The target is a protein-tyrosine-phosphatase from Runella.

Target sequence: MSFFQRLFSGKTHQIFKWLSTDMHSHLLPGIDDGSPDMTTTLAYLKELEALGYQKVITTPHVMRELYPNKPTDIKALAATVNEEIVKAGLNIKLEASAEYMLDDGFDTLLENDLLIPIANRYVLIEMSYVAPTLNYENTVFKIQAQGFVPILAHPERYNYLSMNDLERIKSLGCLLQVNMLSLIGYYGKHPQAMSQQLVQQKYASFLGTDMHHNRHLEALKDMSSHSKLVRMIENTEWQNSKL

Starting binder sequence: MTEEEIIEMFKERYKNVVKKYGFDPIDDSHFIMYLVLKQVFKYVPDEDKERLKKKFFKWVEEQKEEAEKNQ

This is the structural model for those sequences.
């Protein structure tokens, strides 16, 4: 369906099918603050498949003290989930990467080749909501020096970052991933305004669900009813479908 | 410092972080806990960190349940 056909149809759009791949979620069972168990994980994957997604690259938290998840454990758990996907007759594909907090453990993981990059290329990173990681620009350079492309997760959720700050981060070679639910105001007015500006100005390269629980899933189901927002999303060429 | 004193320090810091920043205990849980652990873990002997972290997590789940009731 051409861009103009979608603009003139006036019908509910299939934005999840159009994006094809979700690249930010917490769907591995019991590993972080996302899905608590396998039954819930499979129910969420079934619902994401029904929304139109063909692939999920799920990204458990990796944080030195809170969630010290090792790459071998993440990969083993993902393999177990994939066995259950087959048994359940689901067609959605699941891969695992991670969402890395830029904490005092991150440089060690990077230097020792202990990361699980998205598509063997991208490293999804986050910072604290209350203050940026000290010297985070140096960490961005170190990621690139190791041959990876950094993606800053949910930049719209950091109240200490202006649009000028985000343009600077982009100029350093860091890509931006906007949370889909920020666009509809789930995380409040400021993240909503920032996320919409990032999308409208085409600063963002990825859309992610950042799905943890059923409240997020129900909000995602409602997104297609926001036709103006759907058109704004479709007016950008997202990198999601290339994953 | 006793185990009970450490646990009460975790709880007090959790409440202070939630109040100070207006975090949602359900959606912002990992950020709240990140800030609490960053300040409190230096007082916890290494051999006790995992066990006391688990006790704190259990109490945090109770706070999340209470937050759901008030919505």

All structures and outcomes here are computed predictions, and none has been tested experimentally.

The first step is K53→A + F57→L, in the binder's third helix. K53 hydrogen-bonds to the backbone of target E65, and F57 packs against target L66. Predicted binding is essentially unchanged, so the starting design remains the current lead. A53 loses the hydrogen bond, while L57 contacts target L66 and Y67, perhaps making up the difference.

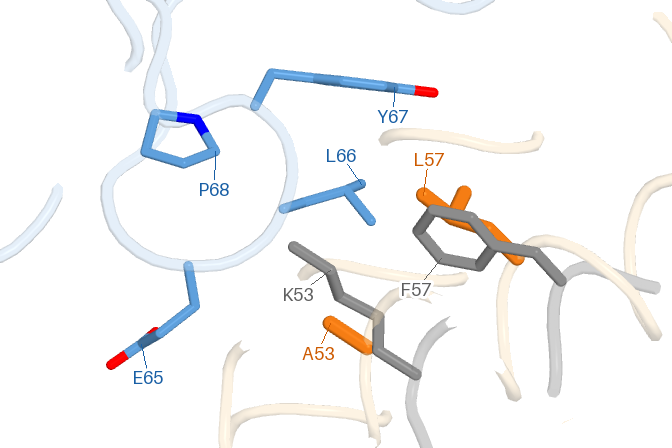
K53→A + F57→L beside target E65, L66, Y67 and P68, with old side chains in gray, new ones in orange and target residues in blue. Each close-up shows one of several predicted models, with close polar atoms joined by dashes; the text follows the consensus of the predictions, so the two can differ.

Next comes I26→V + F57→K. I26, in the loop before the binder's second helix, rests against target R215, and F57 against target L66. The pair is computed to be neutral and is not kept. V26 touches target H213 and R215, and K57 lies against L66 and hydrogen-bonds to its backbone. Position 57 apparently need not be aromatic.

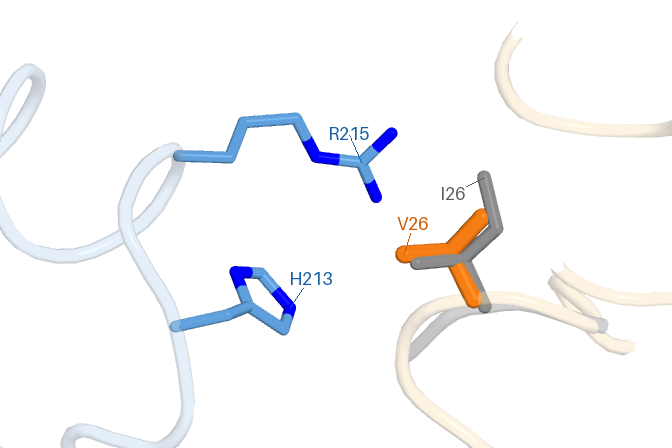
I26→V beside target H213 and R215.

D27→E + D28→Y alters the start of the second helix. D27 hydrogen-bonds to target Y186, H213 and H216 and forms a salt bridge with target R215, while D28 pairs with target R157. This variant is predicted to bind more tightly and becomes the current lead. E27 keeps the hydrogen bonds, though both it and binder D24 lack the bridge to R215. Y28 hydrogen-bonds to R157 and adds packing against target Y129, a possible source of the gain.

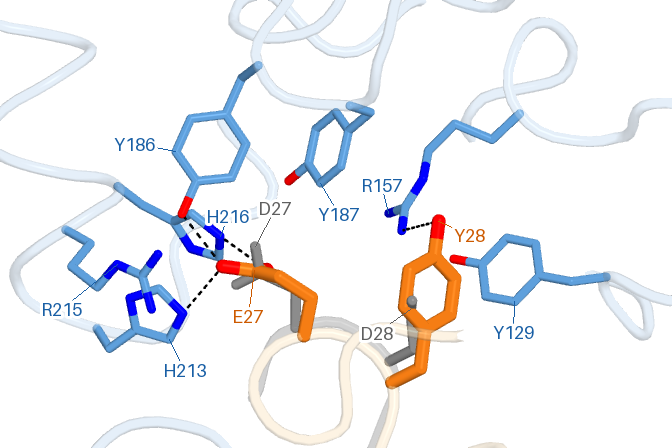
D27→E + D28→Y with target Y129, R157, Y186, H213, R215 and H216.

In L37→K + F57→Y, both old residues cover target L66, and F57 also reaches target Y67. The step is computed to be strongly unfavorable. The variant cannot be placed reliably on the target, so its contacts offer no explanation. A charge at 37 may suit the leucine surface poorly, but the tyrosine could also contribute.

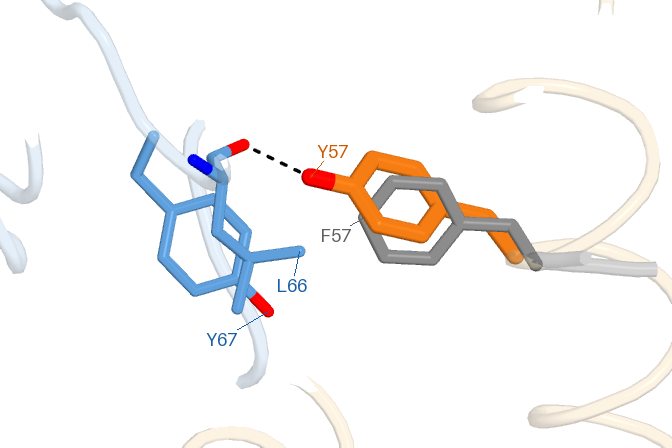
F57→Y beside target L66 and Y67.

K53→R + Q71→A replaces the lysine bonded to the backbone of target E65 and the binder's C-terminal glutamine, which grazes target R215. Binding is predicted to be weaker. R53 keeps the backbone bond and adds packing on target L66 and P68, while A71 has no lasting contact. These contacts do not clearly explain the loss.

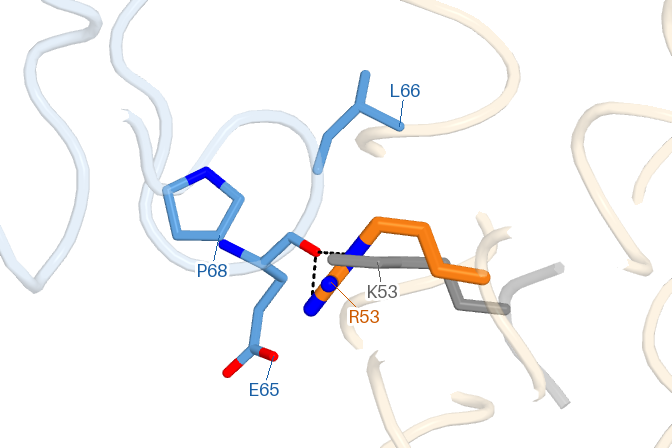
K53→R beside target E65, L66 and P68.

The step F23→Y + Y34→M involves two aromatics: loop residue F23 lies on target V130, and Y34, in the second helix, spans target M63, L66 and M101. The result is predicted to bind much more weakly. Y23 touches target Y129 and V130, but M34 retains only M101. A flexible methionine probably covers this hydrophobic patch less well than a broad ring.

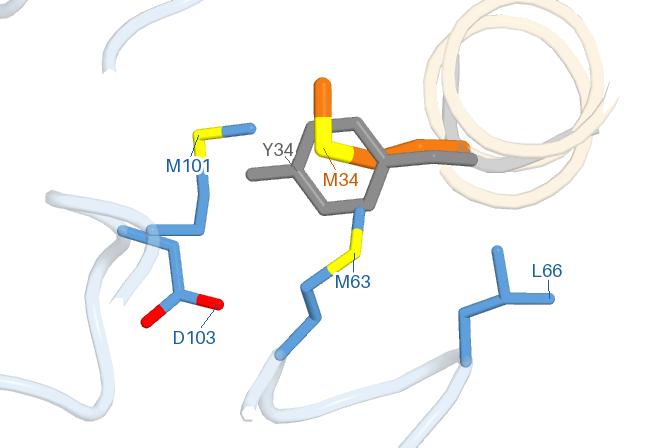
Y34→M with target M63, L66, M101 and D103.

Y21→L + H30→A follows. Y21, in the first helix, contacts target V130, and H30 sits against target D33 and Y67. Together the changes are computed to be highly unfavorable, and no dependable binding pose emerges. Both remove a ring, so lost surface contact is a plausible cause, though neither is tested alone.

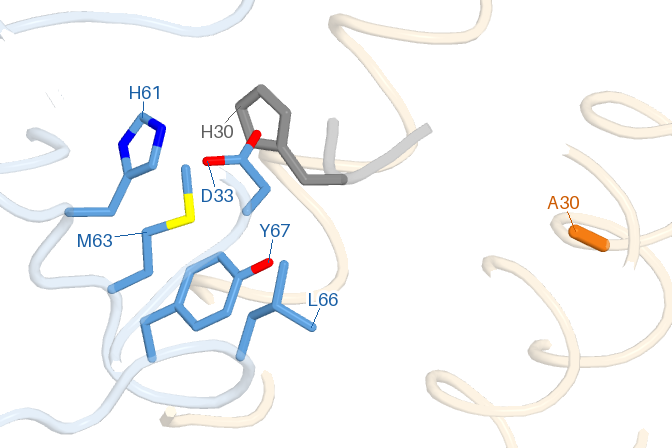
H30→A, overlaid on the earlier design's pose, with target D33, H61, M63, L66 and Y67.

With Y34→K + F41→Y, the residues replaced are the tyrosine over target M63, L66 and M101 and a phenylalanine against target E65. Much weaker binding is predicted, and the binder's position is again uncertain. Lysine would bring a charge to a largely nonpolar patch, which may add to the cost of losing the ring at 34.

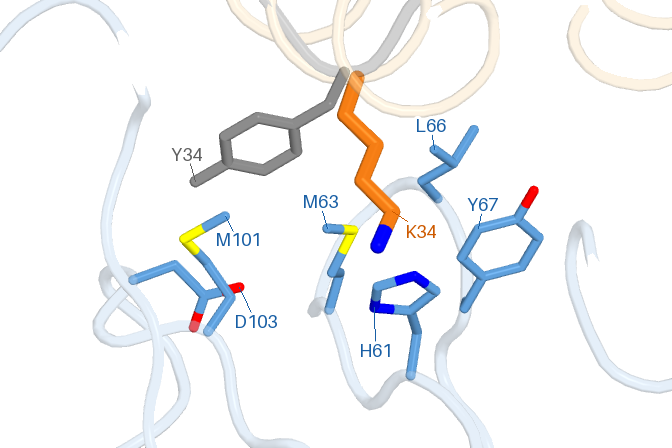
Y34→K, overlaid on the earlier design's pose, with target H61, M63, L66, Y67, M101 and D103.

F31→M + L35→V changes neighboring turns of the second helix. F31 lies along target S128, Y129 and V130, and L35 meets V130. This is computed to be unfavorable. M31 contacts target M101, S128 and Y129, while V35 only brushes S128 and V130. Thinner coverage of V130 may be responsible, and valine is also a poorer helix former than leucine.

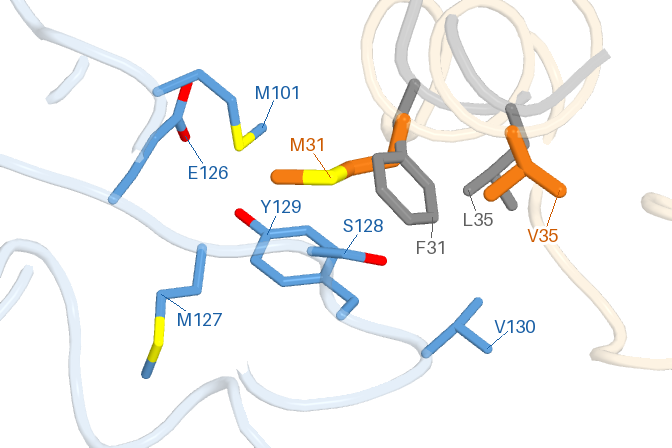
F31→M + L35→V with target M101, E126, S128, Y129 and V130.

The next step is E27→Q + K38→D. E27 hydrogen-bonds to target Y186, H213 and H216, whereas K38 hardly reaches target E65. The variant is predicted to bind far more weakly. Q27 loses those bonds and D38 makes no stable contact, although binder K49 gains a salt bridge to E65. Glutamine is close to glutamate in shape, which suggests that the site needs the negative charge.

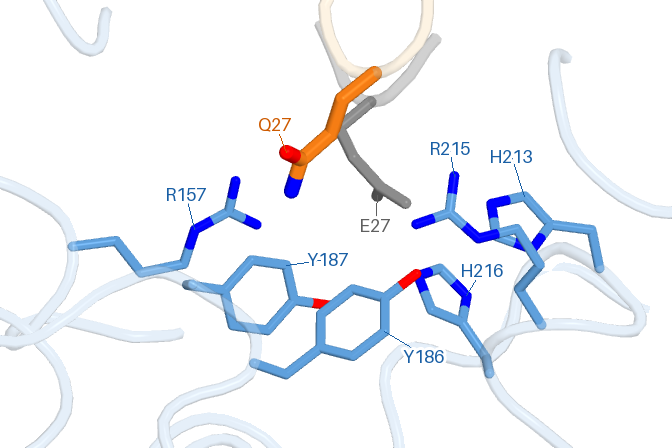
E27→Q with target R157, Y186, Y187, H213, R215 and H216.

E27→K + Q71→E exchanges the same hydrogen-bonding glutamate along with the terminal glutamine near target R215. The computed effect is strongly unfavorable. K27 makes only a glancing contact with target Y186, and E71 finds no steady partner. Lysine cannot accept hydrogen bonds at its tip and is probably unwelcome among the nearby histidines and arginines.

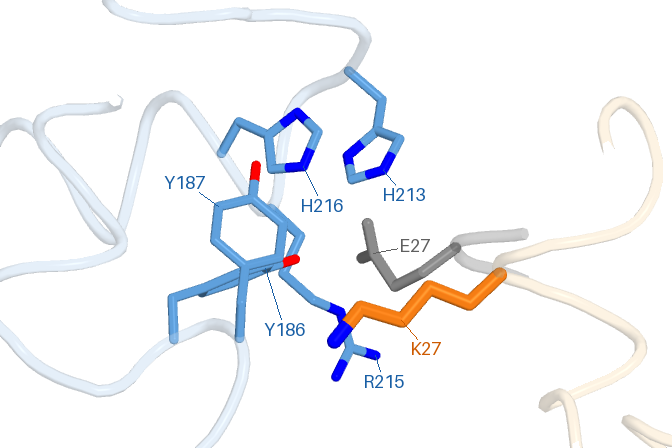
E27→K with target Y186, Y187, H213, R215 and H216.

In Y28→D + F31→D, the outgoing Y28 contacts target Y129 and R157, and F31 covers target S128 through V130. The pair is computed to be favorable and gives the new current lead. D28 restores the salt bridge to R157. D31 stays against S128 and Y129 while hydrogen-bonding to S128 and the Y129 backbone, so it likely satisfies polar groups that phenylalanine can only cover. Binder H30 also leaves target D33, packing on target M63 and Y129 and hydrogen-bonding to target E126.

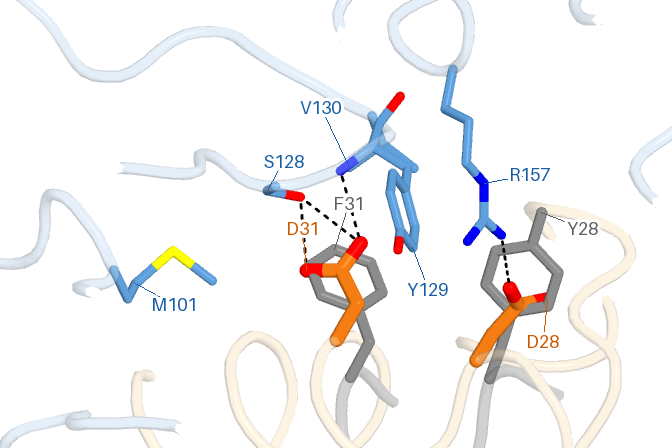
Y28→D + F31→D with target M101, S128, Y129, V130 and R157.

S29→L + D31→K replaces a serine that skims target D33 and the aspartate bonded to target S128 and Y129. Predicted binding becomes much weaker. L29 has no consistent contact, and K31 loses the hydrogen bonds and brings a positive charge close to target R157, where repulsion is likely. Binder F23 also loses its packing on target Y129 and V130, and binder E27 its bond to target H216.

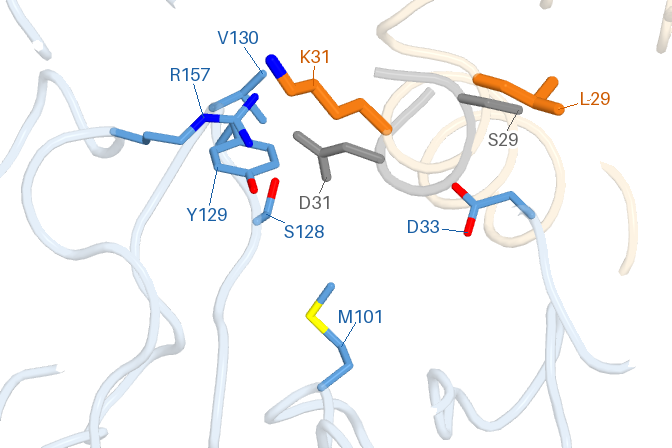
S29→L + D31→K with target D33, M101, S128, Y129, V130 and R157.

E27→L + Y34→F comes next. In the current lead, E27 bonds to target Y186, H213 and H216 and pairs with target R215, while Y34 packs on target M63, M101, D103 and S128. This design is predicted to bind much more weakly. F34 preserves all of that packing, whereas L27 is left with marginal contacts. The missing carboxylate is therefore the likelier cause.

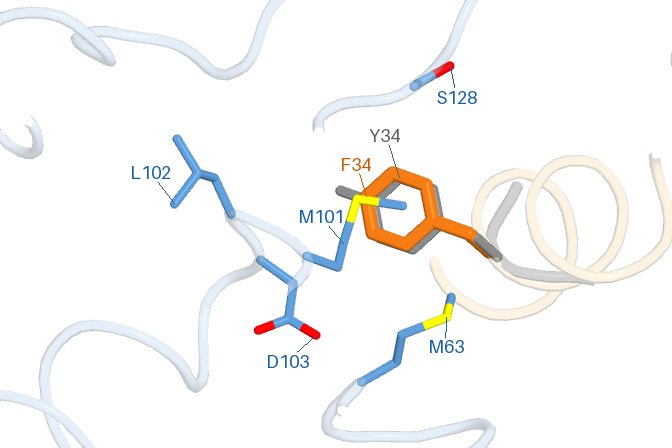
Y34→F with target M63, M101, L102, D103 and S128.

K15→E + E27→D combines a first-helix lysine that has no steady target contact with the glutamate held by target Y186, H213, R215 and H216. The step is computed to make little difference, and the current lead stands. E15 also stays off the target, D27 keeps the glutamate's partners, and binder D24 regains its salt bridge to R215. Either acid seems to fit at 27.

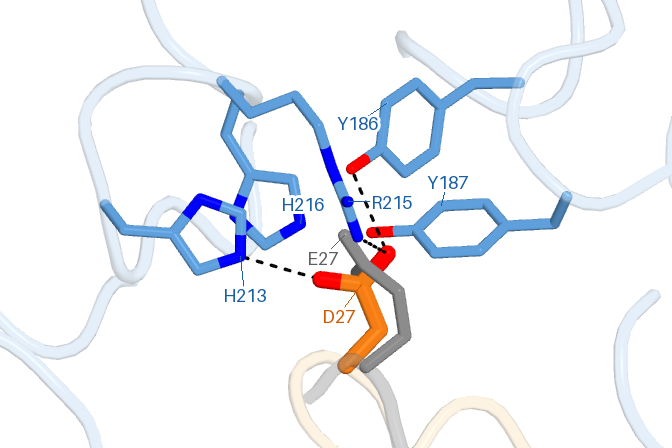
E27→D with target Y186, Y187, H213, R215 and H216.

E27→D + W59→Y pairs the same shortening of that glutamate with a change to a third-helix tryptophan that makes no regular target contact. Tighter binding is predicted, and both changes enter the current lead. D27 keeps its network, binder D24 again bridges to target R215, and binder K53 gains packing on target L66. Y59 stays off the interface. Since E27→D is neutral alongside K15→E, an indirect effect of Y59 is possible, but the contacts do not settle this.

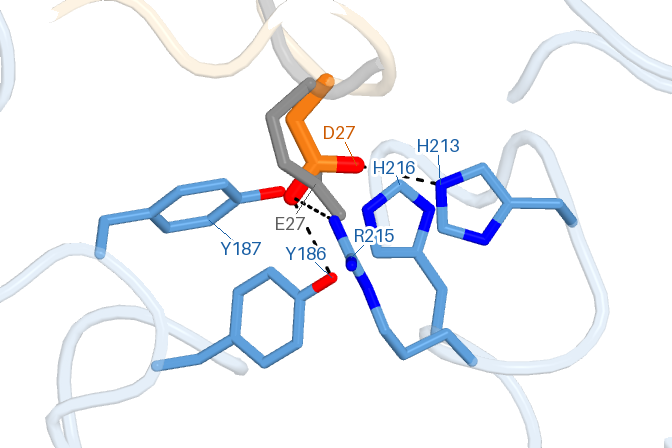
E27→D shown against target Y186, Y187, H213, R215 and H216.

In L35→A + Q71→L, the leucine packs on target V130 and the glutamine now hydrogen-bonds to target R215. The outcome is computed to be very unfavorable. A35 still touches V130, though with a much smaller side chain, and L71 loses the hydrogen bond. Binder H30 also shifts from target M63, E126 and Y129 back to target D33, so the second helix may be seated differently.

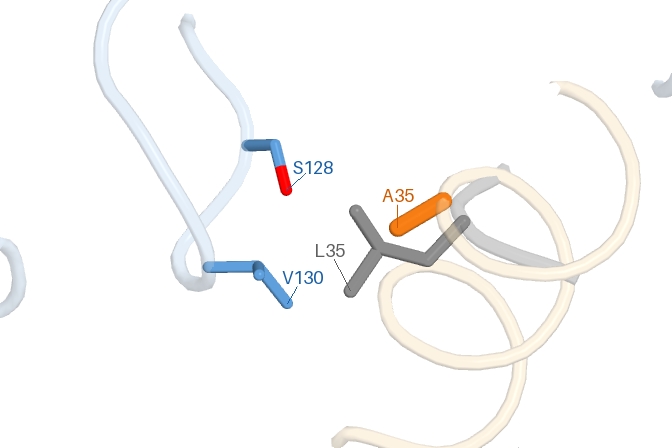
L35→A beside target S128 and V130.

Y21→I + I26→S changes the tyrosine on target V130 and the loop isoleucine on target H213. The variant is predicted to bind far more weakly. I21 still meets V130, while S26 hydrogen-bonds to target R215 and, through its backbone, to H213. Binder K53 loses its packing on target L66. The new polar bonds may not repay the nonpolar surface lost at 21 and 26.

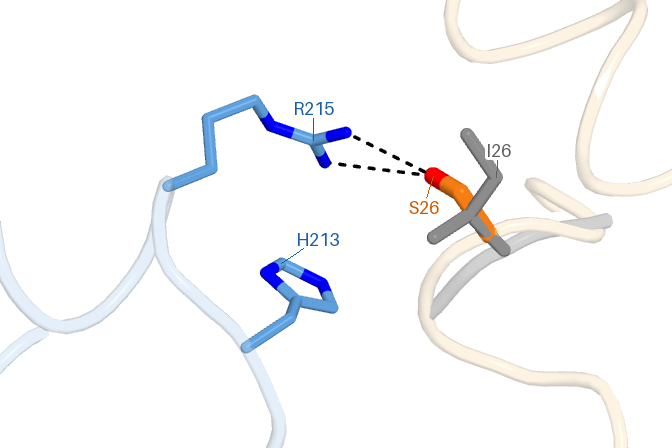
I26→S beside target H213 and R215.

The best design overall is the one produced by E27→D + W59→Y: MTEEEIIEMFKERYKNVVKKYGFDPIDDSHDIMYLVLKQVFKYVPDEDKERLKKKFFKYVEEQKEEAEKNQ

It is predicted to bind much more tightly than the start, with a confidently modelled interface. Positions 27 and 28 have returned to aspartate, leaving F31→D + W59→Y as the net difference.

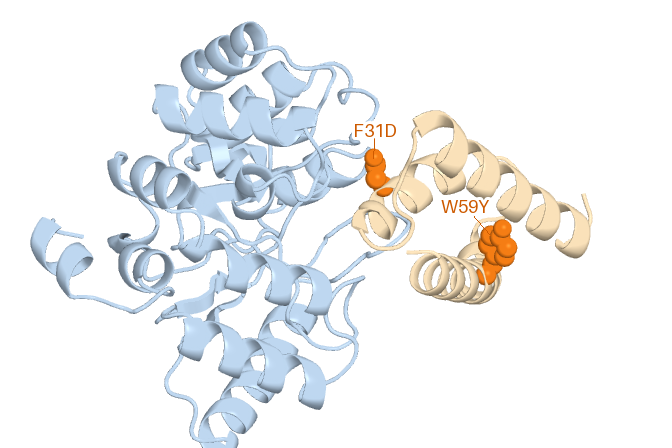
The final complex, with the target in pale blue, the binder in pale orange and side chains that differ from the start as orange spheres.

The predictions favor a binder with a cluster of acids around the start of its second helix. Position 27 has the clearest requirement, Asp or Glu to engage target Y186, H213, H216 and R215. Aspartate at 31 suits target S128 and the Y129 backbone, while binder D28 and D24 pair with target R157 and R215, respectively. Binder H30 fits between target H61, M63, E126 and Y129.

Beside this polar core, the predictions favor an aromatic ring at 34 over target M63 and M101, and bulky side chains at 21, 23 and 35 around target V130. Nonpolar residues appear to suit position 26, against target H213, and positions 33 and 37, against target L66, while 57 tolerates Leu or Lys. Because the changes come in pairs, these individual preferences are inferred. The features to avoid are a neutral or positive residue at 27, lysine at 31, 34 or 37, loss of the rings at 21, 30 and 34, and a smaller side chain at 35.